# Substitutions in a minibinder for a phage head-tail connector protein

The target is a phage head-tail connector protein from Blautia.

Target sequence: MAYTETDLEITVDWLKDMLREKSSVADTEIRDLIESCVLELKIAGVQGKLTDPLYRQAVKLYAKAHFGYDSDSEKFLKAFQNLRDSMALSGEYGGGASGL

Starting minibinder: SERAQAFAAQVAAAEQRSWAAKGLPPVSSEELAAIRLEFLRVLKRLTPESVQVILDDLLDDFGFSDEEREEIESLGQEIIDEIESQ

Structure prediction before any mutation:
């Protein structure tokens, strides 16, 4: 399991700081982004937990790419995709046996 | 390398400060340093542009001193040079 409800709530609060979002109106959108990111990482062969700092770095890039609306979104998305693919090849995050 | 270990320790310390501000339980310094060494291995498979984006993001997100920022930027360039030499 990548997260508990508590892990998710902590991550939402942490991401709000990183996105400089103060309103509780965005909480549902940010939660949905975290859940979508975890699923996309899993589909790509990346395993991990929201309590893991590197895994959370990937979630942050994803959130910045999808929550922001400007030219910075594209660079964060490219960095996320590159990081995702590299993590999938790692022994720690890719399960080792998932392939090349 | 000693520079990769120094980078891992610097980033880990900044993250512990950030987590403490949020009331998050600390990860042991040894565990976090090991995670950050794996992070550096992950970075070496990225494009130079992606490495730069990730490092700039870390520098923006954590409260590094000017001296710490310069050290991290220097290590980042060393990683980029290594990628480009492959």
């Amino acid at each position: 399991m990548a997260y508990t409800e508590t892990d998710l709530e902590i991550t939402v609060d942490w991401l709000k700081d990183m996105l400089r979002e103060k309103s509780s109106v965005a909480d549902t959108e940010i939660r949905d982004l975290i859940e979508s990111c975890v699923l996309e990482l899993k589909i790509a062969g990346v395993q991990g937990k929201l309590t893991d700092p590197l895994y959370r770095q990937a979630v942050k890039l994803y959130a910045k790419a999808h929550f922001g609306y400007d030219s910075d979104s594209e660079k964060f998305l490219k960095a996320f995709q590159n990081l995702r693919d590299s993590m999938a090849l790692s022994g720690e995050y890719g399960g080792g046996a998932s392939g090349l | 390398s000693e520079r990769a270990q120094a980078f891992a320790a610097q980033v880990a310390a900044a993250e512990q400060r950030s987590w403490a501000a949020k009331g998050l339980p600390p990860v042991s310094s040894e565990e976090l340093a090991a995670i950050r060494l794996e992070f550096l291995r992950v970075l070496k498979r990225l494009t130079p542009e992606s490495v730069q984006v990730i490092l700039d993001d870390l520098l923006d997100d954590f409260g590094f001193s000017d001296e710490e920022r310069e050290e991290i930027e220097s290590l980042g360039q060393e990683i980029i040079d290594e990628i480009e030499s492959q």

All structures and binding outcomes here are computed predictions, not measurements.

## Design 1: Ile15, Leu39, Ile46, Asp50

What follows from isoleucine in place of Glu15 and Leu46, leucine in place of Phe39, and aspartate in place of Ser50? Glu15 touches target Pro53, Phe39 target Leu54, Leu46 target Asn82, and Ser50 target Ala79 and Asn82.

Prediction: Binding is expected to be far weaker. No reliable bound structure emerges, so contacts cannot explain why.

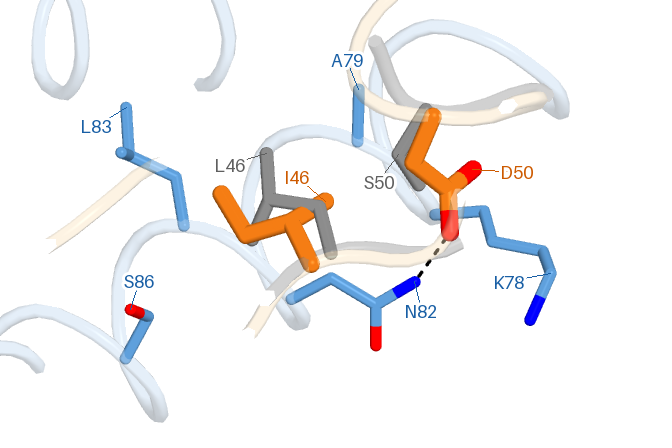
Binder Asp50 and Ile46 near target Ala79 and Asn82, with old side chains gray, new ones orange and target residues blue. These views use one predicted model apiece and draw its polar contacts as dashes; the text goes by what most predictions agree on, which may be fewer bonds.

## Design 2: Glu22, Leu53, Ser54, Leu57

How does the binder fare with glutamate in place of Lys22, serine in place of Ile54, and leucine in place of Val53 and Asp57? Lys22 pairs with target Asp17, and Asp57 with target Lys60 and Lys64. Val53 touches target Phe76, and Ile54 target Leu61 and Leu83.

Prediction: It ranks lower than the start. Those salt bridges and hydrophobic contacts disappear, and Leu57 packing on target Leu61 apparently cannot compensate.

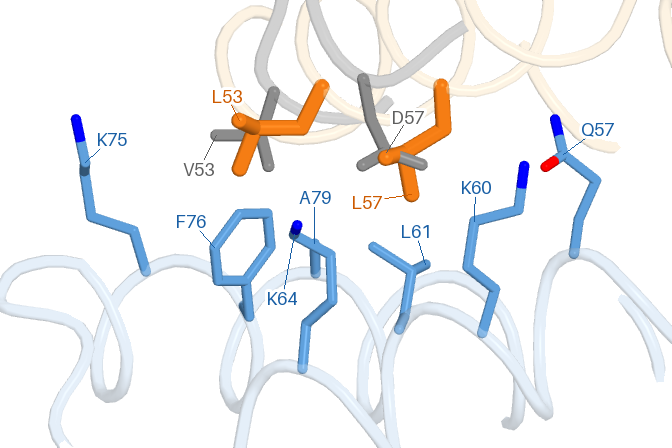
Binder Leu57 and Leu53 with target Lys60, Lys64 and Phe76.

## Design 3: Met42, Ala47, Met54, Tyr61

What about methionine in place of Val42 and Ile54, alanine in place of Thr47, and tyrosine in place of Asp61? The originals contact target Leu54 and Met87 (Val42), Leu61 and Leu83 (Ile54), Asn82 (Thr47), and Lys60 and Lys64 (Asp61).

Prediction: The set is predicted to weaken binding. Met42 reaches further, but Met54 loses target Leu83, Ala47 keeps only a backbone hydrogen bond, and Tyr61 forms no salt bridges. The cost cannot be assigned to any one change.

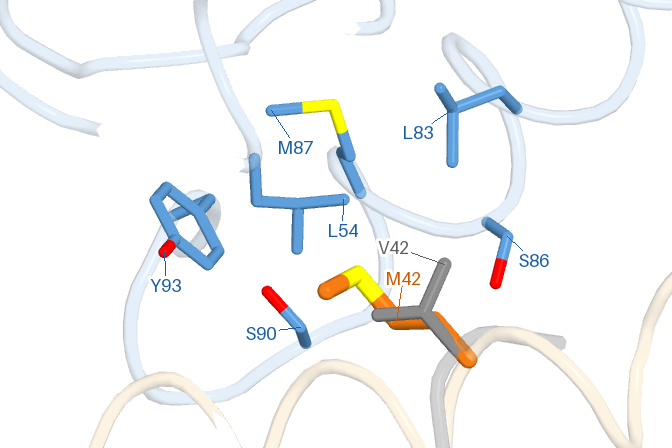
Binder Met42 with target Leu54, Met87 and Tyr93.

## Design 4: Ile12, Tyr62

Ala12 has no steady contact, and Phe62 only grazes target Lys60. What happens with isoleucine in place of Ala12 and tyrosine in place of Phe62?

Prediction: This design ranks higher and becomes the best design so far. Ile12 packs against target Pro53, while Tyr62 rests on target Met18 and hydrogen-bonds to target Gln57. Putting nearly idle positions to use probably helps.

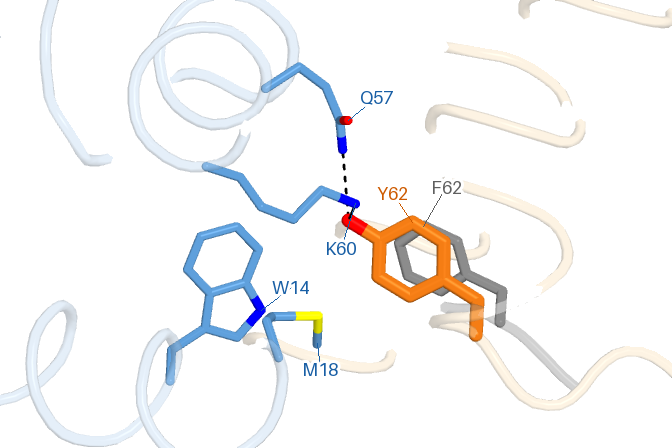
Binder Tyr62 with target Met18 and Gln57.

## Design 5: Tyr46

Leu46 sits in a loop, against target Asn82. What does tyrosine in place of Leu46 do?

Prediction: It is expected to make a far weaker binder. Tyr46 adds contact with target Leu83, but binder Val42 loses target Leu54, and both Val42 and Arg45 lose backbone-mediated bonds to target Ser86. The bulky ring probably displaces its neighbors.

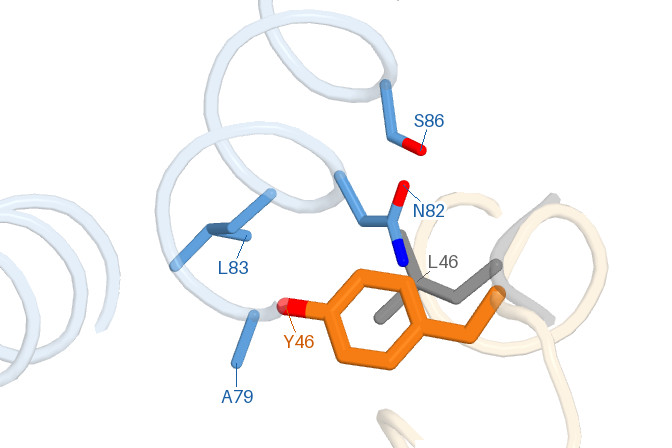
Binder Tyr46 with target Asn82, Leu83 and Ser86.

## Design 6: Asp15, Thr35, Lys45, Ile46

What comes of aspartate in place of Glu15, threonine in place of Ile35, lysine in place of Arg45, and isoleucine in place of Leu46? Glu15 pairs with target Arg56, Ile35 skims target Asp52, Arg45 hydrogen-bonds to target Ser86, and Leu46 touches target Asn82.

Prediction: The ranking hardly moves, and Design 4 stays. Asp15 and Ile46 keep those contacts. Lys45 loses its hydrogen bonds, perhaps offset by one from Thr35 to target Asp52.

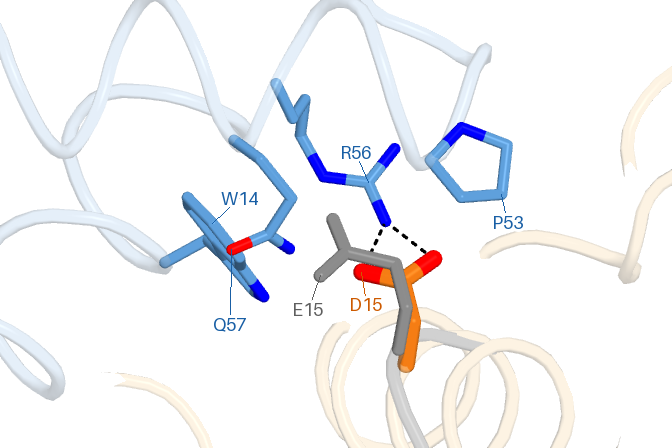
Binder Asp15 with target Pro53 and Arg56.

## Design 7: Asp38

Glu38, in the second helix, hydrogen-bonds to target Ser90 and Gly91 and packs on target Glu92 and Tyr93. Does aspartate in place of Glu38 matter?

Prediction: Expected binding is about the same, and Glu38 stays. The shorter side chain touches only the like-charged target Glu92, suggesting that the lost hydrogen bonds contribute little.

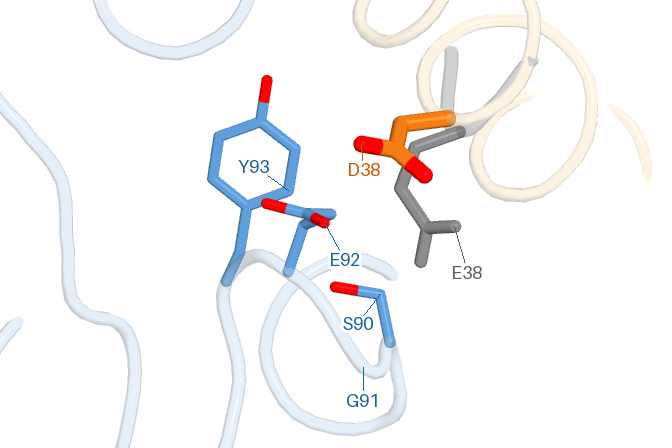
Binder Asp38 with target Ser90, Glu92 and Tyr93.

## Design 8: Leu12, Tyr38, Thr41, Ser46

Consider leucine in place of Ile12, tyrosine in place of Glu38, threonine in place of Arg41, and serine in place of Leu46. The originals meet target Pro53, Ser90, Ser86 (faintly) and Asn82, respectively. How does this compare?

Prediction: It ranks far below the best design so far. None of the new residues makes firm contact, and binder Arg45 and Thr47 lose hydrogen bonds to target Ser86 and Asn82. The binder seems to sit differently.

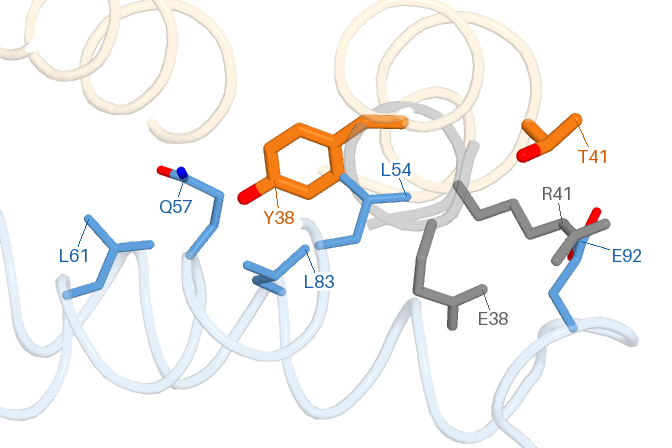
Binder Tyr38 and Thr41 with target Leu54 and Glu92, the old binder overlaid on the new pose.

## Design 9: Leu45, Trp62

Arg45 hydrogen-bonds to target Ser86 and touches target Leu89; Tyr62 hydrogen-bonds to target Gln57. What results from leucine in place of Arg45 and tryptophan in place of Tyr62?

Prediction: The design is predicted to bind more weakly. Leu45 still packs on target Ser86 and Trp62 on target Met18, but the hydrogen bonds and the Leu89 contact vanish. Their combined loss may be responsible.

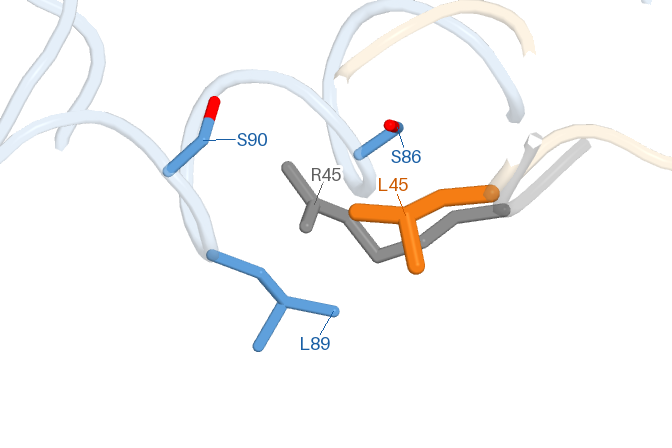
Binder Leu45 with target Ser86 and Leu89.

## Design 10: Trp39, Ile61

What changes with tryptophan in place of Phe39, which touches target Leu54, and isoleucine in place of Asp61, which pairs with target Lys60 and Lys64?

Prediction: The ranking is essentially level, so neither is kept. Ile61 gives up the salt bridges, but Trp39 adds target Gln57 and binder Asp60 pairs with target Arg20, possibly compensating.

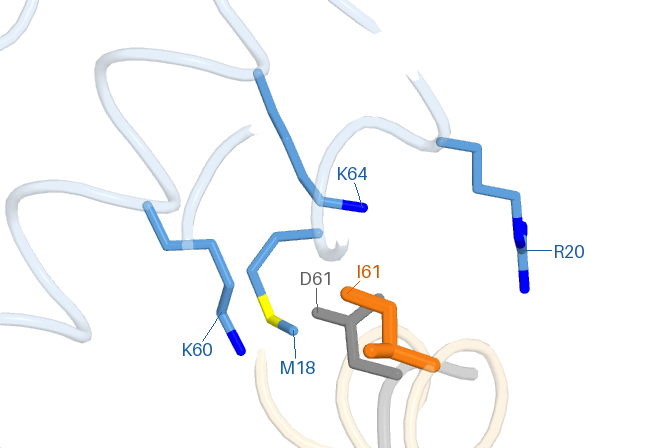
Binder Ile61 with target Met18, Lys60 and Lys64.

## Design 11: Arg15, Lys38, Thr45, Met46

What is the effect of arginine in place of Glu15, lysine in place of Glu38, threonine in place of Arg45, and methionine in place of Leu46? The originals contact target Arg56, Ser90, Ser86 and Asn82, respectively.

Prediction: A weaker binder is expected. Arg15 cannot pair with the positive target Arg56, Lys38 loses the hydrogen bonds, and Thr45 misses target Leu89. These losses likely outweigh Met46 reaching target Leu83 and binder Arg41 pairing with target Glu92.

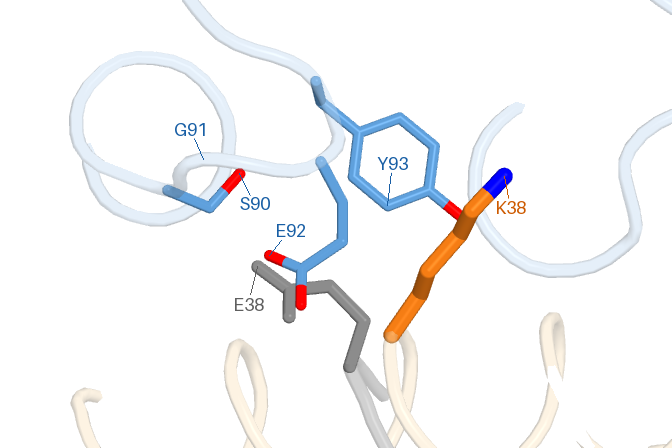
Binder Lys38 with target Glu92 and Tyr93.

## Design 12: Tyr46, Phe53, Val54, Lys58

Take tyrosine in place of Leu46, phenylalanine in place of Val53, valine in place of Ile54, and lysine in place of Leu58. The originals touch target Asn82, Phe76, Leu61 and (lightly) Gln57, respectively. Where does this rank?

Prediction: Far lower. Phe53 adds target Asp72, but Val54 loses target Leu61 and Lys58 approaches the like-charged target Lys60. Binder Val42 again loses target Leu54, as with Tyr46 alone, making the tyrosine a likely contributor.

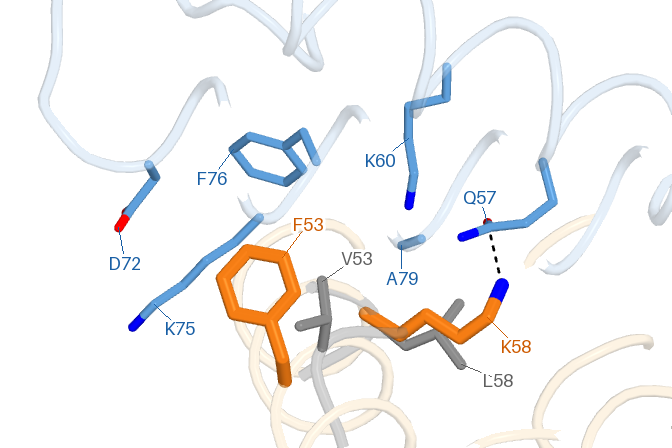
Binder Phe53 and Lys58 with target Lys60, Asp72 and Phe76.

## Design 13: Leu35, His42

Ile35 brushes target Pro53, and Val42 packs on target Leu54 and Met87. What about leucine in place of Ile35 and histidine in place of Val42?

Prediction: The pair is predicted to weaken binding. Leu35 packs on target Pro53 and His42 adds target Leu83 and Tyr93, yet binder Ile12 and Arg45 lose packing. A polar ring may suit this largely hydrophobic patch poorly.

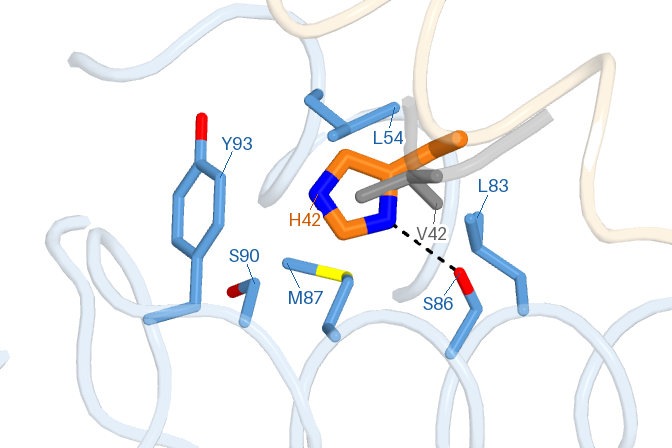
Binder His42 with target Leu54, Leu83 and Met87.

## Design 14: Glu16, Gly24, Met42, Arg60

What follows from glutamate in place of Gln16, glycine in place of Leu24, methionine in place of Val42, and arginine in place of Asp60? Gln16 has no steady partner, Leu24 touches target Ile10, Val42 target Leu54 and Met87, and Asp60 grazes target Arg20.

Prediction: Tighter binding is expected, making this the best design so far. Glu16 reaches target Pro53, and flexible, nonpolar Met42 adds target Leu83. Gly24 loses packing, while Arg60 makes a backbone hydrogen bond to target Arg20 despite their like charges. Added packing may explain the gain, though Met42 also appears in the lower-ranked Design 3.

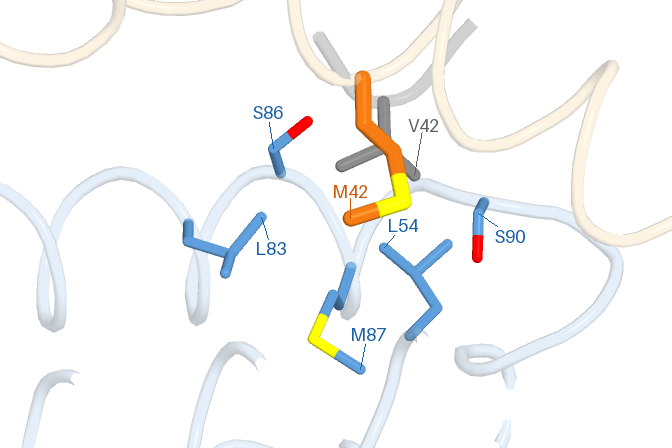
Binder Met42 with target Leu54, Leu83 and Met87.

## Design 15: Tyr58

Leu58, in the third helix, only skims target Gln57 and Lys60. What does tyrosine in place of Leu58 do?

Prediction: It is predicted to strengthen binding and is carried forward. Tyr58 packs on target Gln57, binder Asp57 hydrogen-bonds to that residue, and binder Glu16 pairs with target Arg56. The ring probably fills space that leucine leaves open.

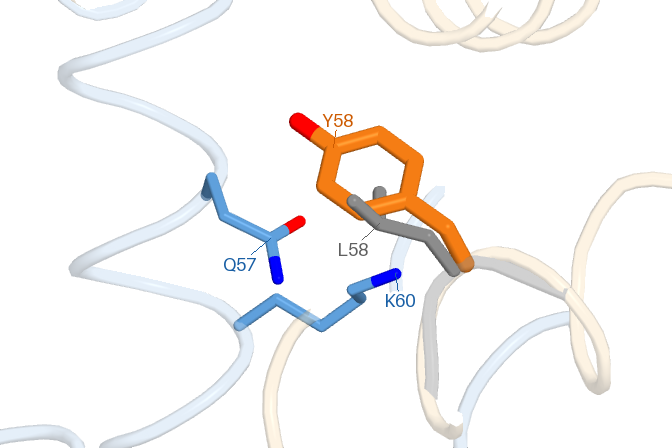
Binder Tyr58 with target Gln57 and Lys60.

## Design 16: Glu22, Met39

Lys22 pairs with target Asp17, and Phe39 touches target Leu54. How do glutamate in place of Lys22 and methionine in place of Phe39 fare?

Prediction: They rank about level with Design 15, which stays. Met39 keeps its contact. Glu22 faces target Asp13 and Asp17 with like charge but still packs on target Trp14, suggesting that the salt bridge is dispensable.

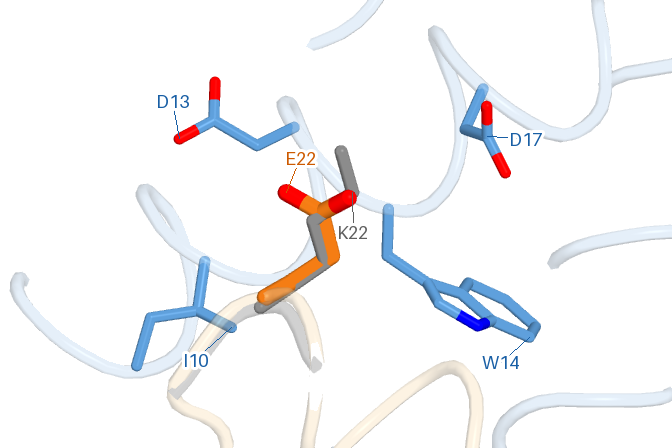
Binder Glu22 with target Asp13, Trp14 and Asp17.

## Design 17: His22, Met46

What about histidine in place of Lys22, the partner of target Asp17, and methionine in place of Leu46, which touches target Asn82?

Prediction: Expected binding barely changes, and neither is kept. His22 hydrogen-bonds to target Asp17. Met46 reaches target Leu83 without dislodging binder residue 42, perhaps because it bends where tyrosine cannot.

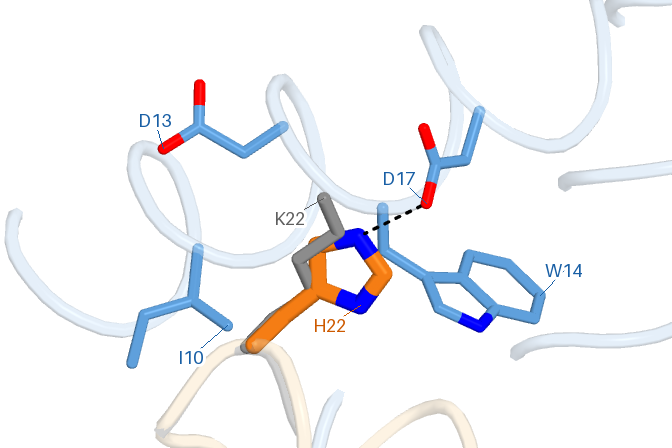
Binder His22 with target Trp14 and Asp17.

## Design 18: Leu15, Pro38, Ser47, Asn61

What comes of leucine in place of Glu15, proline in place of Glu38, serine in place of Thr47, and asparagine in place of Asp61? The originals contact target Arg56, Glu92, Asn82 and Lys64, respectively.

Prediction: The ranking is much the same, and the set is dropped. Leu15 trades a salt bridge for packing on target Gln57, Pro38 touches only target Glu92, Ser47 keeps its hydrogen bonds, and Asn61 hydrogen-bonds to target Lys64. Gains and losses seem to balance.

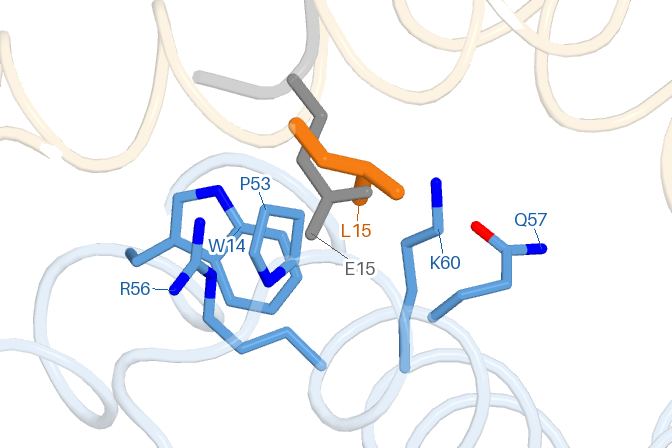
Binder Leu15 with target Trp14, Arg56 and Gln57.

## The resulting design

Design 15 is the best overall, carrying Ile12, Glu16, Gly24, Met42, Tyr58, Arg60 and Tyr62. It ranks far above the start, with a confidently predicted interface.

Final sequence: SERAQAFAAQVIAAEERSWAAKGGPPVSSEELAAIRLEFLRMLKRLTPESVQVILDDYLRDYGFSDEEREEIESLGQEIIDEIESQ

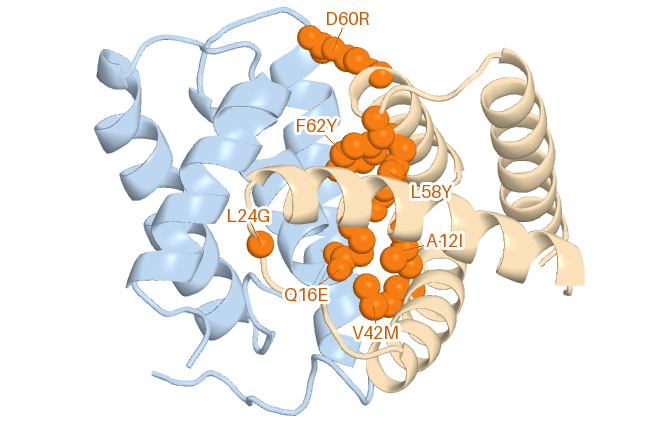
The final complex, target pale blue and binder pale orange, with substituted side chains as orange spheres.

## What this target wants from a binder

The predictions favor nonpolar packing: binder Ile12 on target Pro53, Trp19 against target Ile10 and Trp14, methionine or valine at 42 against target Leu54 and Met87, and Ile54 on target Leu61. Tyrosine suits binder position 58, beside target Gln57, and 62, on target Met18. Only Tyr58's benefit is shown in isolation.

Polar contacts accompany this packing: binder Arg45 with target Ser86, Thr47 and Ser50 with target Asn82, and Asp57 with target Lys60 and Lys64. Binder positions 15, 22, 38 and 61 can lose salt bridges or hydrogen bonds with little predicted cost.

Binder position 46 favors a medium-sized hydrophobic side chain, and tyrosine there is the clearest thing to avoid. Histidine at 42, uncharged residues at 45, and replacements for Ile54 or Asp57 also appear only in lower-ranked designs, though always alongside other substitutions.